Point mutants of an antibody Fv modelled against a Solobacterium GntR-family regulator

The target was a GntR-family transcriptional regulator from Solobacterium.

Target sequence: MSWEFRSDQAIYPQLVSIIKRRIVTGVYPAGSKLPSVRELAEESGVNPNTMQRALTGLEQEGLVYTQRTAGRFVSEDKSMLDGIKNEEAKSLTEGYYAKLKKLGYSKAEMIDFINMQGEE

Starting Fv, with heavy (H:) and light (L:) chains each numbered sequentially: VH: QVQLVQSGAEVKKPGASVKVSCKAFGYNSIFYAIHWVRQAPGQGLEWVGWIQPGLGRTNYAQKFQGRVTMTRDTSISTAYMELSRLRSDDTAVYYCARLALLEFALDIWGQGTMVTVSS VL: DIQMTQSPSSVSASVGDRVTIACRASESIEDRLNWYQQRPGKAPQLLIYAASSLHSGVPSRFSGSGSGTDFTLTINSLQPEDFATYYCQQMGGEYETFGGGTKLEIK

Computed backbone of the complex, before any changes:
Amino acid sequence: MSWEFRSDQAIYPQLVSIIKRRIVTGVYPAGSKLPSVRELAEESGVNPNTMQRALTGLEQEGLVYTQRTAGRFVSEDKSMLDGIKNEEAKSLTEGYYAKLKKLGYSKAEMIDFINMQGEE
Amino acid sequence: QVQLVQSGAEVKKPGASVKVSCKAFGYNSIFYAIHWVRQAPGQGLEWVGWIQPGLGRTNYAQKFQGRVTMTRDTSISTAYMELSRLRSDDTAVYYCARLALLEFALDIWGQGTMVTVSS
Amino acid sequence: DIQMTQSPSSVSASVGDRVTIACRASESIEDRLNWYQQRPGKAPQLLIYAASSLHSGVPSRFSGSGSGTDFTLTINSLQPEDFATYYCQQMGGEYETFGGGTKLEIK
Repeated sequence: MSWEFRSDQAIYPQLVSIIKRRIVTGVYPAGSKLPSVRELAEESGVNPNTMQRALTGLEQEGLVYTQRTAGRFVSEDKSMLDGIKNEEAKSLTEGYYAKLKKLGYSKAEMIDFINMQGEE
Repeated sequence: QVQLVQSGAEVKKPGASVKVSCKAFGYNSIFYAIHWVRQAPGQGLEWVGWIQPGLGRTNYAQKFQGRVTMTRDTSISTAYMELSRLRSDDTAVYYCARLALLEFALDIWGQGTMVTVSS
Repeated sequence: DIQMTQSPSSVSASVGDRVTIACRASESIEDRLNWYQQRPGKAPQLLIYAASSLHSGVPSRFSGSGSGTDFTLTINSLQPEDFATYYCQQMGGEYETFGGGTKLEIK
């Protein structure tokens, strides 16, 4: 599994964003056991203490939880995970609208641009 | 605008309980942890604990274990902190604050709720 | 649990001065340290996160440095609005404790 970091930006926020995206898109499935801090650090090339910090922050946000002696797990709350994904989609849509509105496009034209896109 | 608005000042007697509310505006609060921090008059900040979104798991400072309960009601974007068996040294301003995950820091704070415990 | 020690507890300074405030952790917290400003009668406000990163909207006269156990907040060319109390907070342990605070007073 690949990890891509920009060298001109702090690692921690990038690391958090990557792991969070994998959780909400199901690359790390709801309720599944995460690789250990050591395994994730080795995979990503990130300092283990930075990885620990990222997982601690994700736990405070409810995306992961710790079971003593069993390890860390992705949240089992699929509705919360779907809600997080939908909130990101809403934020991206607001950015799209605001930027294209400043270029002088109408809402109808913005919808037309979306309709011109191929499906994946 | 993004803000946290707390319930009004409370006066309590020793042995009573108090429940402080913290309502979120301008962002989707169901995706953010809330921390509680208190400040006795003329004193520094003291961390009380946090409550996560979703399942509502909590982590309390050891000093408050067994006396504090943090809850949230997502339907009204509100977090609560309840402190029981109040003592005079629980007199403080109680703040709620939002965790900014990418900064790993408390970026938005409520205005504070004064809780006075006196006989 | 990680104890945070701030020094000095208070400092008197004049507008235009440079001030340095220290914070020490009882064990290594790497860069997991935040700084907050609290003006009288107001809630705290985030200044610096991750030891040295400025929060959005914070003036560049504020800077943070350090890692491990020893951290500093520096305010260059003090302004009237900078007279406040400053707190460090560790985010490295199970409990997320604050330093005792440093009150910055006008001379």

All structures were computed models of the complex, and all binding outcomes were predicted from them rather than measured.

1. H:L99H replaced a CDR-H3 leucine that rested against target Gln60. In summary, predicted binding moved downward. The mutant could not be placed reliably on the target, so its contacts were unknown, but a polar imidazole may have been a poor substitute for the hydrocarbon surface of leucine. The starting Fv remained the parent sequence.

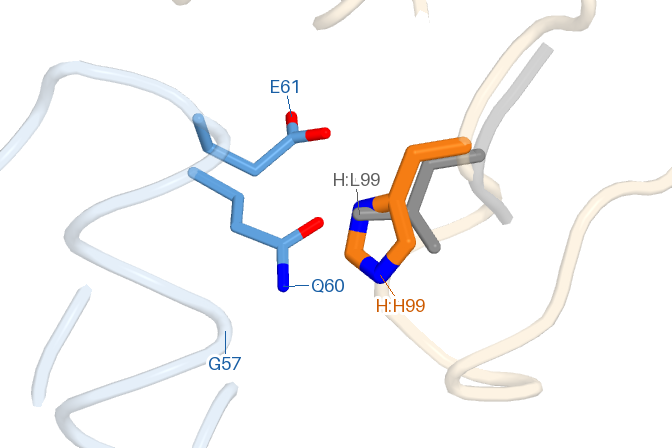
H:L99H beside target Gly57, Gln60 and Glu61, with the old side chain gray, the new one orange and target residues blue, as in all close-ups. Here and below, any dashes link polar atoms that lie close in one sampled model; the discussion ignores those that don't recur across predictions.

2. H:L99K put lysine in place of the same leucine next to target Gln60. The change left predicted affinity about the same, and it was not retained. H:Lys99 only grazed target Gly57, Gln60 and Glu61, and L:Glu96 lost its hydrogen bond to target Gln60. The flexible methylene chain of lysine may have partly stood in for leucine in a way that histidine could not.

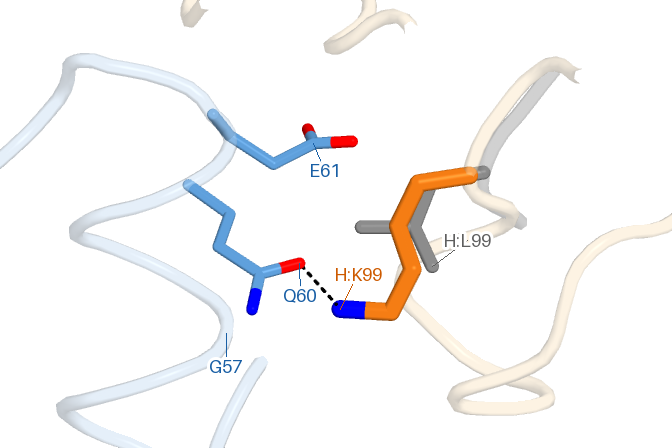
H:L99K with target Gly57, Gln60 and Glu61.

3. H:Q52L removed a CDR-H2 glutamine that hydrogen-bonded to the backbone of target Glu59 and lay against target Gly62. The computed verdict was reduced binding, so glutamine stayed. No dependable binding arrangement emerged. Leucine is similar in size but has no side-chain amide, suggesting that polar contact with the target backbone mattered here.

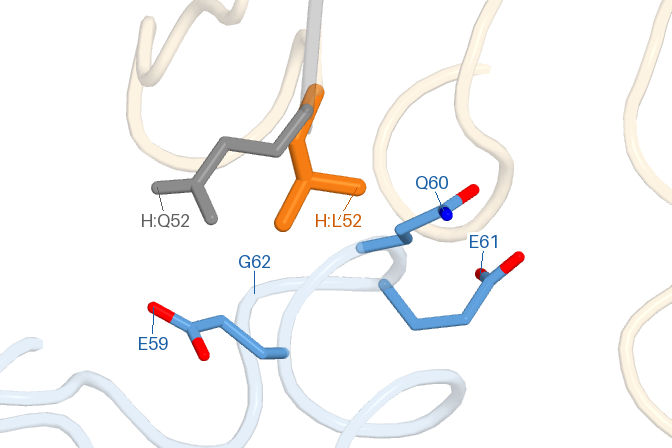
H:L52 of the H:Q52L mutant, overlaid on the parent pose, with target Glu59, Gln60, Glu61 and Gly62.

4. H:F31H altered a CDR-H1 phenylalanine that lay across target Gly83, Ile84 and Glu87. According to the prediction, the mutant was worse at holding the target, and it was set aside. Its placement was too uncertain to assign contacts. The helical surface formed by glycine and isoleucine probably suited a nonpolar phenyl ring better than a smaller, more polar one.

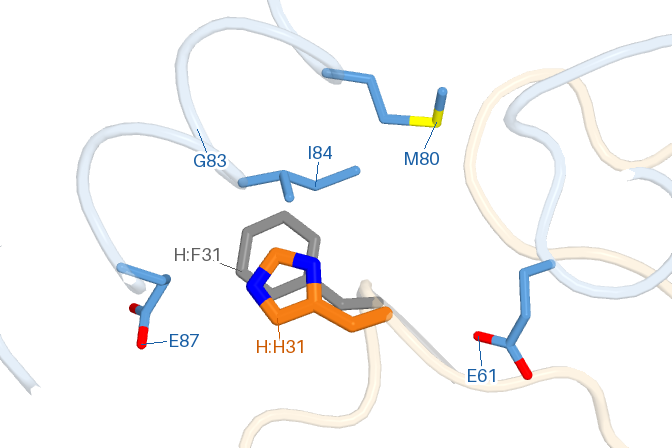
H:F31H with target Met80, Gly83, Ile84 and Glu87.

5. L:G93V added a side chain to a CDR-L3 glycine that had no consistent contact with the target. With this mutation, the binder was predicted to hold the target more firmly. L:Val93 leaned on target Gln52, and the added packing apparently outweighed the loss of the hydrogen bond between L:Glu96 and target Gln60. This mutant became the parent sequence.

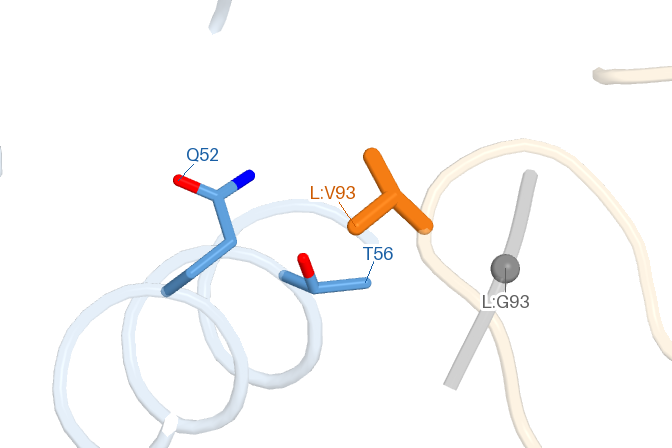
L:G93V with target Gln52 and Thr56, the earlier binder being superimposed on the mutant pose.

6. H:Q52H exchanged the glutamine that hydrogen-bonded to the backbone of target Glu59. Predicted affinity was greatly diminished relative to the parent sequence, which was kept. The model gave no trustworthy orientation for this mutant. Histidine can form hydrogen bonds, so polarity alone seemed insufficient, and the reach and flexibility of glutamine may also have been needed.

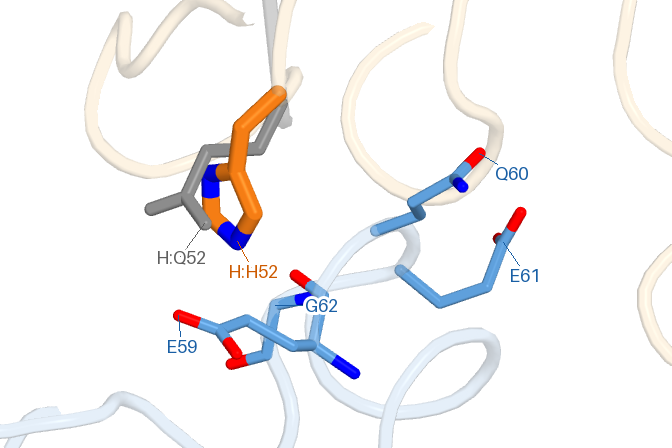
H:Q52H with target Glu59, Gln60, Glu61 and Gly62.

7. H:R57V shortened a CDR-H2 arginine that lay against target Tyr65. Predicted binding moved sharply upward, and the mutant became the parent sequence. H:Val57 merely brushed target Glu59, but the surrounding contacts shifted. H:Phe31 reached target Met80, H:Trp50 met target Glu59, and H:Ala33 formed a backbone-to-backbone hydrogen bond with target Gln60. Meanwhile H:Gln52 lost its bond to the target Glu59 backbone, H:Pro53 left target Glu61, and H:Leu102 left target Val16. The benefit probably came from letting the heavy-chain loops settle differently once the long, charged side chain was gone.

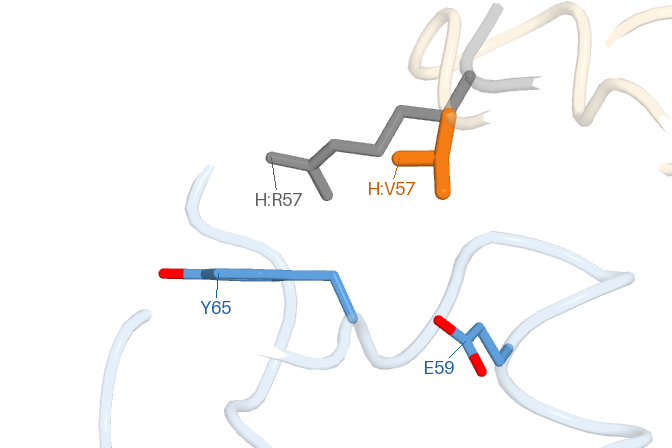
H:R57V with target Glu59 and Tyr65.

8. H:L102H changed a CDR-H3 leucine that touched target Pro13. The change did not appreciably alter computed affinity, and leucine was kept. H:His102 contacted target Pro13 and Val16 and hydrogen-bonded to target Ser17, while H:Leu101 reached target Leu58. The cost of removing water from the polar ring may have offset these additions.

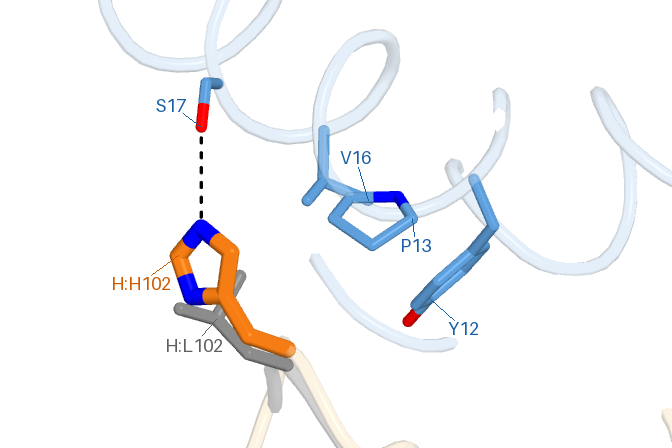
H:L102H with target Tyr12, Pro13, Val16 and Ser17.

9. H:H35Q replaced a CDR-H1 histidine that hydrogen-bonded to target Gln60. The verdict was greatly reduced predicted binding, and the mutation was dropped. H:Gln35 still bonded to target Gln60, so the contacts did not explain the result. Possibly the rigid ring held that bond in a better geometry or supported neighbouring binder residues.

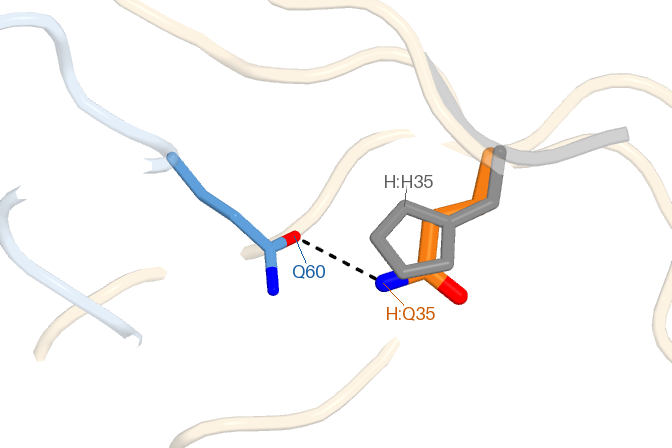
H:H35Q with target Gln60.

10. H:Q52N took a methylene from the glutamine that now lay along target Gln60, Glu61 and Gly62 and hydrogen-bonded to the Glu61 backbone. According to the model, this made the binder worse at holding the target, and glutamine stayed. H:Asn52 still touched target Gln60 but bonded to the Glu59 backbone instead. H:Pro53 and H:Leu102 regained target Glu61 and Val16, respectively. However, the H:Ala33 backbone bond to target Gln60 disappeared, as did the contacts of H:Trp50 with target Glu59 and H:Leu55 with target Gly62. The shorter amide seemed to seat the loops less favorably.

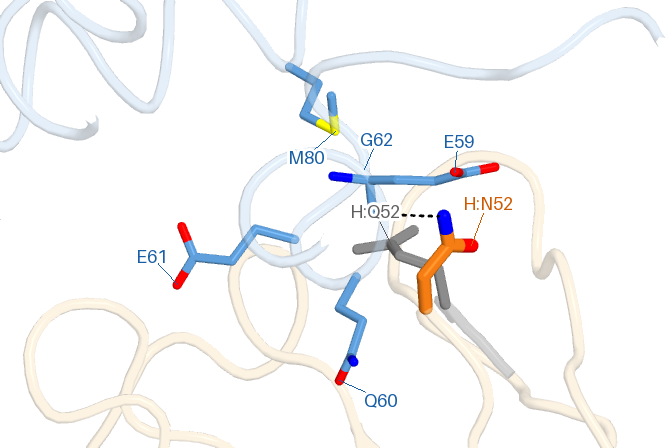
H:Q52N with target Glu59, Gln60, Glu61, Gly62 and Met80.

11. H:L55F enlarged a CDR-H2 leucine that sat against target Gly62 and Met80. With phenylalanine, the binder was expected to hold the target far less firmly, and the parent sequence stood. H:Phe55 kept target Gly62 but lost Met80, and H:Trp50 parted from target Glu59. Added contacts of H:Leu102 with target Val16 and L:Val93 with target Thr56 did not compensate. The flat ring probably fitted poorly where the branched leucine had reached the methionine.

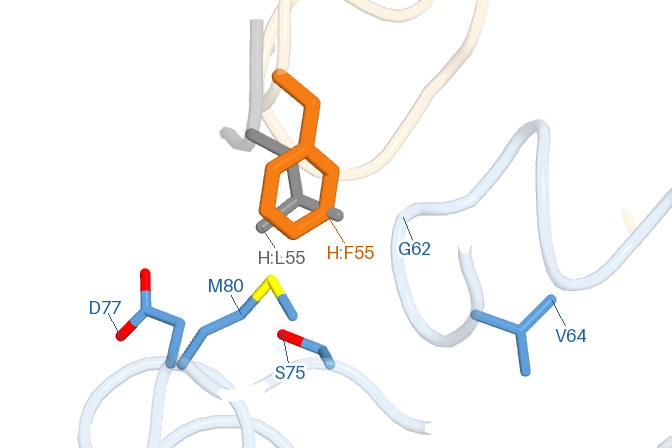
H:L55F with target Gly62, Val64, Ser75, Asp77 and Met80.

12. L:R32Q neutralized a CDR-L1 arginine that lay alongside target Arg53. Predicted affinity stayed near that of the parent sequence, and the mutation was not carried forward. L:Gln32 made the same contact, suggesting that this position supplied packing with little dependence on its charge.

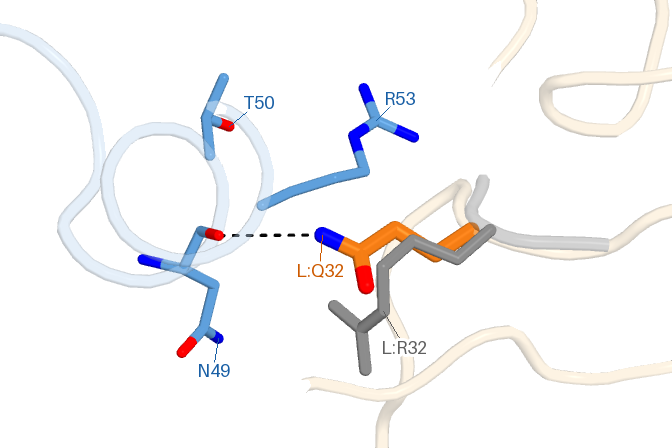
L:R32Q with target Asn49, Thr50 and Arg53.

13. H:F104W widened a CDR-H3 aromatic residue that covered target Tyr12, Arg53, Thr56 and Gly57. Overall, predicted binding showed no clear shift, and phenylalanine was retained. H:Trp104 covered the same residues, while H:Leu102 picked up target Val16 and L:Val93 picked up target Thr56. The site appeared to have room for an indole, although a phenyl ring already supplied the useful surface.

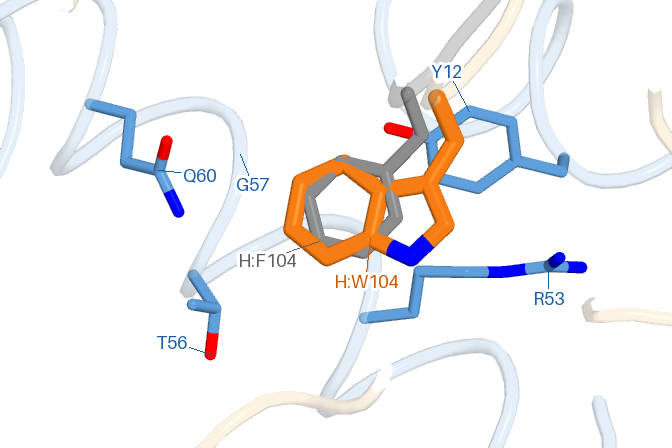
H:F104W with target Tyr12, Arg53, Thr56, Gly57 and Gln60.

14. H:L101R replaced a CDR-H3 leucine that nestled against target Val16, Gly57 and Glu61 and hydrogen-bonded through its backbone to target Tyr12. The change decreased modelled affinity and was discarded. H:Arg101 formed a salt bridge with target Glu61 but lost the leucine's other contacts and approached the positively charged target Lys20. Although H:Leu102 gained target Val16, repulsion and the lost interactions probably outweighed the new ion pair.

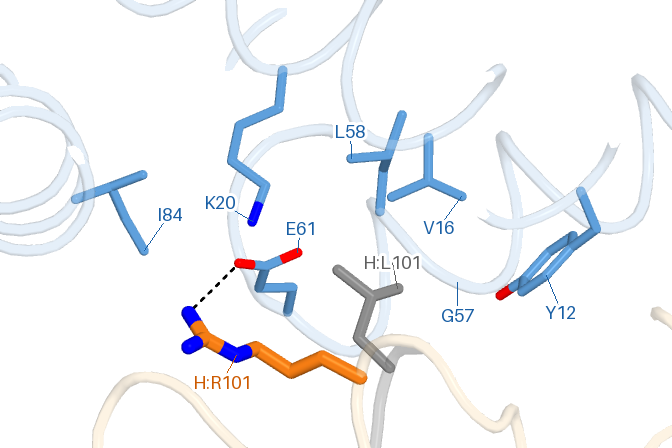
H:L101R with target Tyr12, Val16, Lys20, Gly57 and Glu61.

15. H:L55R substituted arginine for the leucine touching target Gly62 and Met80. The predicted verdict was much weaker binding, so leucine remained. H:Arg55 instead lay against target Tyr65 and formed a salt bridge with target Glu76. H:Trp50 lost target Glu59, and H:Leu102 gained target Val16. As with phenylalanine, giving up the Met80 contact and disturbing H:Trp50 may have been the main costs.

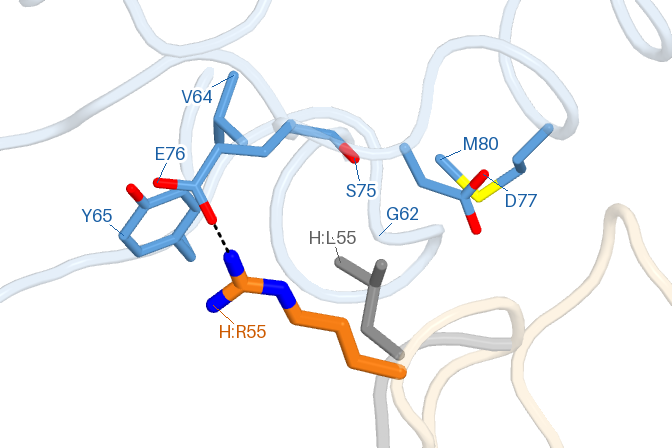
H:L55R with target Gly62, Tyr65, Glu76 and Met80.

16. H:L99F placed phenylalanine at the CDR-H3 leucine adjoining target Gln60. According to the prediction, the binder became better at holding the target, and the mutation was kept. H:Phe99 retained target Gln60 and extended to Gly57. A larger nonpolar ring plausibly covered the helix surface left open by glycine. This agreed with the lack of benefit from histidine or lysine, although those were tested in an earlier parent sequence.

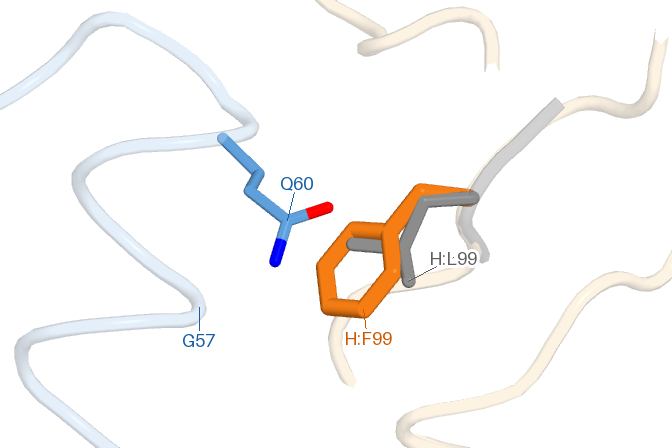
H:L99F with target Gly57 and Gln60.

The highest-ranked design combined L:G93V, H:R57V and H:L99F. Its predicted binding was far better than that of the starting Fv, and its interface was modelled with confidence.

Final sequence: VH: QVQLVQSGAEVKKPGASVKVSCKAFGYNSIFYAIHWVRQAPGQGLEWVGWIQPGLGVTNYAQKFQGRVTMTRDTSISTAYMELSRLRSDDTAVYYCARFALLEFALDIWGQGTMVTVSS VL: DIQMTQSPSSVSASVGDRVTIACRASESIEDRLNWYQQRPGKAPQLLIYAASSLHSGVPSRFSGSGSGTDFTLTINSLQPEDFATYYCQQMGVEYETFGGGTKLEIK

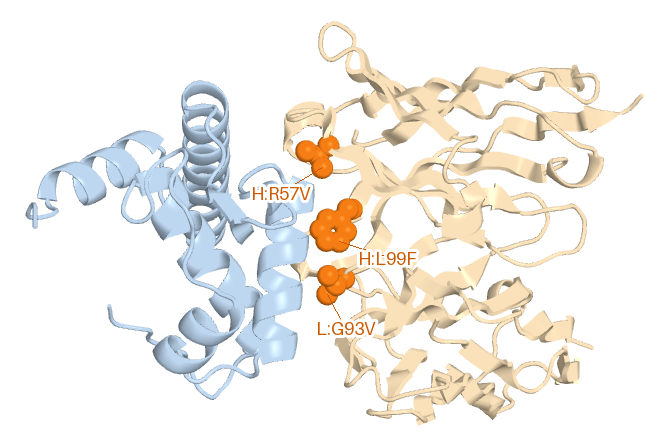
The whole final complex, with the target pale blue, the binder pale orange and the side chains that differ from the start as orange spheres.

Taken together, the predictions favored a binder that surrounded target Gln60 with closely fitted polar groups and nonpolar packing. H:His35 and the H:Ala33 backbone hydrogen-bonded to that residue, H:Trp50 and H:Phe99 flanked it, and H:Gln52 reached the adjacent target backbone. Nonpolar side chains were preferred on either side: H:Phe31 and H:Leu55 near target Met80, and H:Leu101 near target Val16. A compact valine was favored over arginine at H:57 and over glycine at L:93. Either aromatic residue tested served at H:104, and H:102 and L:32 tolerated the substitutions tried. L:Glu30 hydrogen-bonded to target Asn49 and L:Asp31 paired with target Arg53, but neither was varied.

The predictions disfavored leucine, histidine or asparagine at H:52, glutamine at H:35, histidine at H:31 or H:99, and phenylalanine at H:55. They also disfavored trading the fitted leucines at H:55 and H:101 for arginine, even though each exchange produced a salt bridge.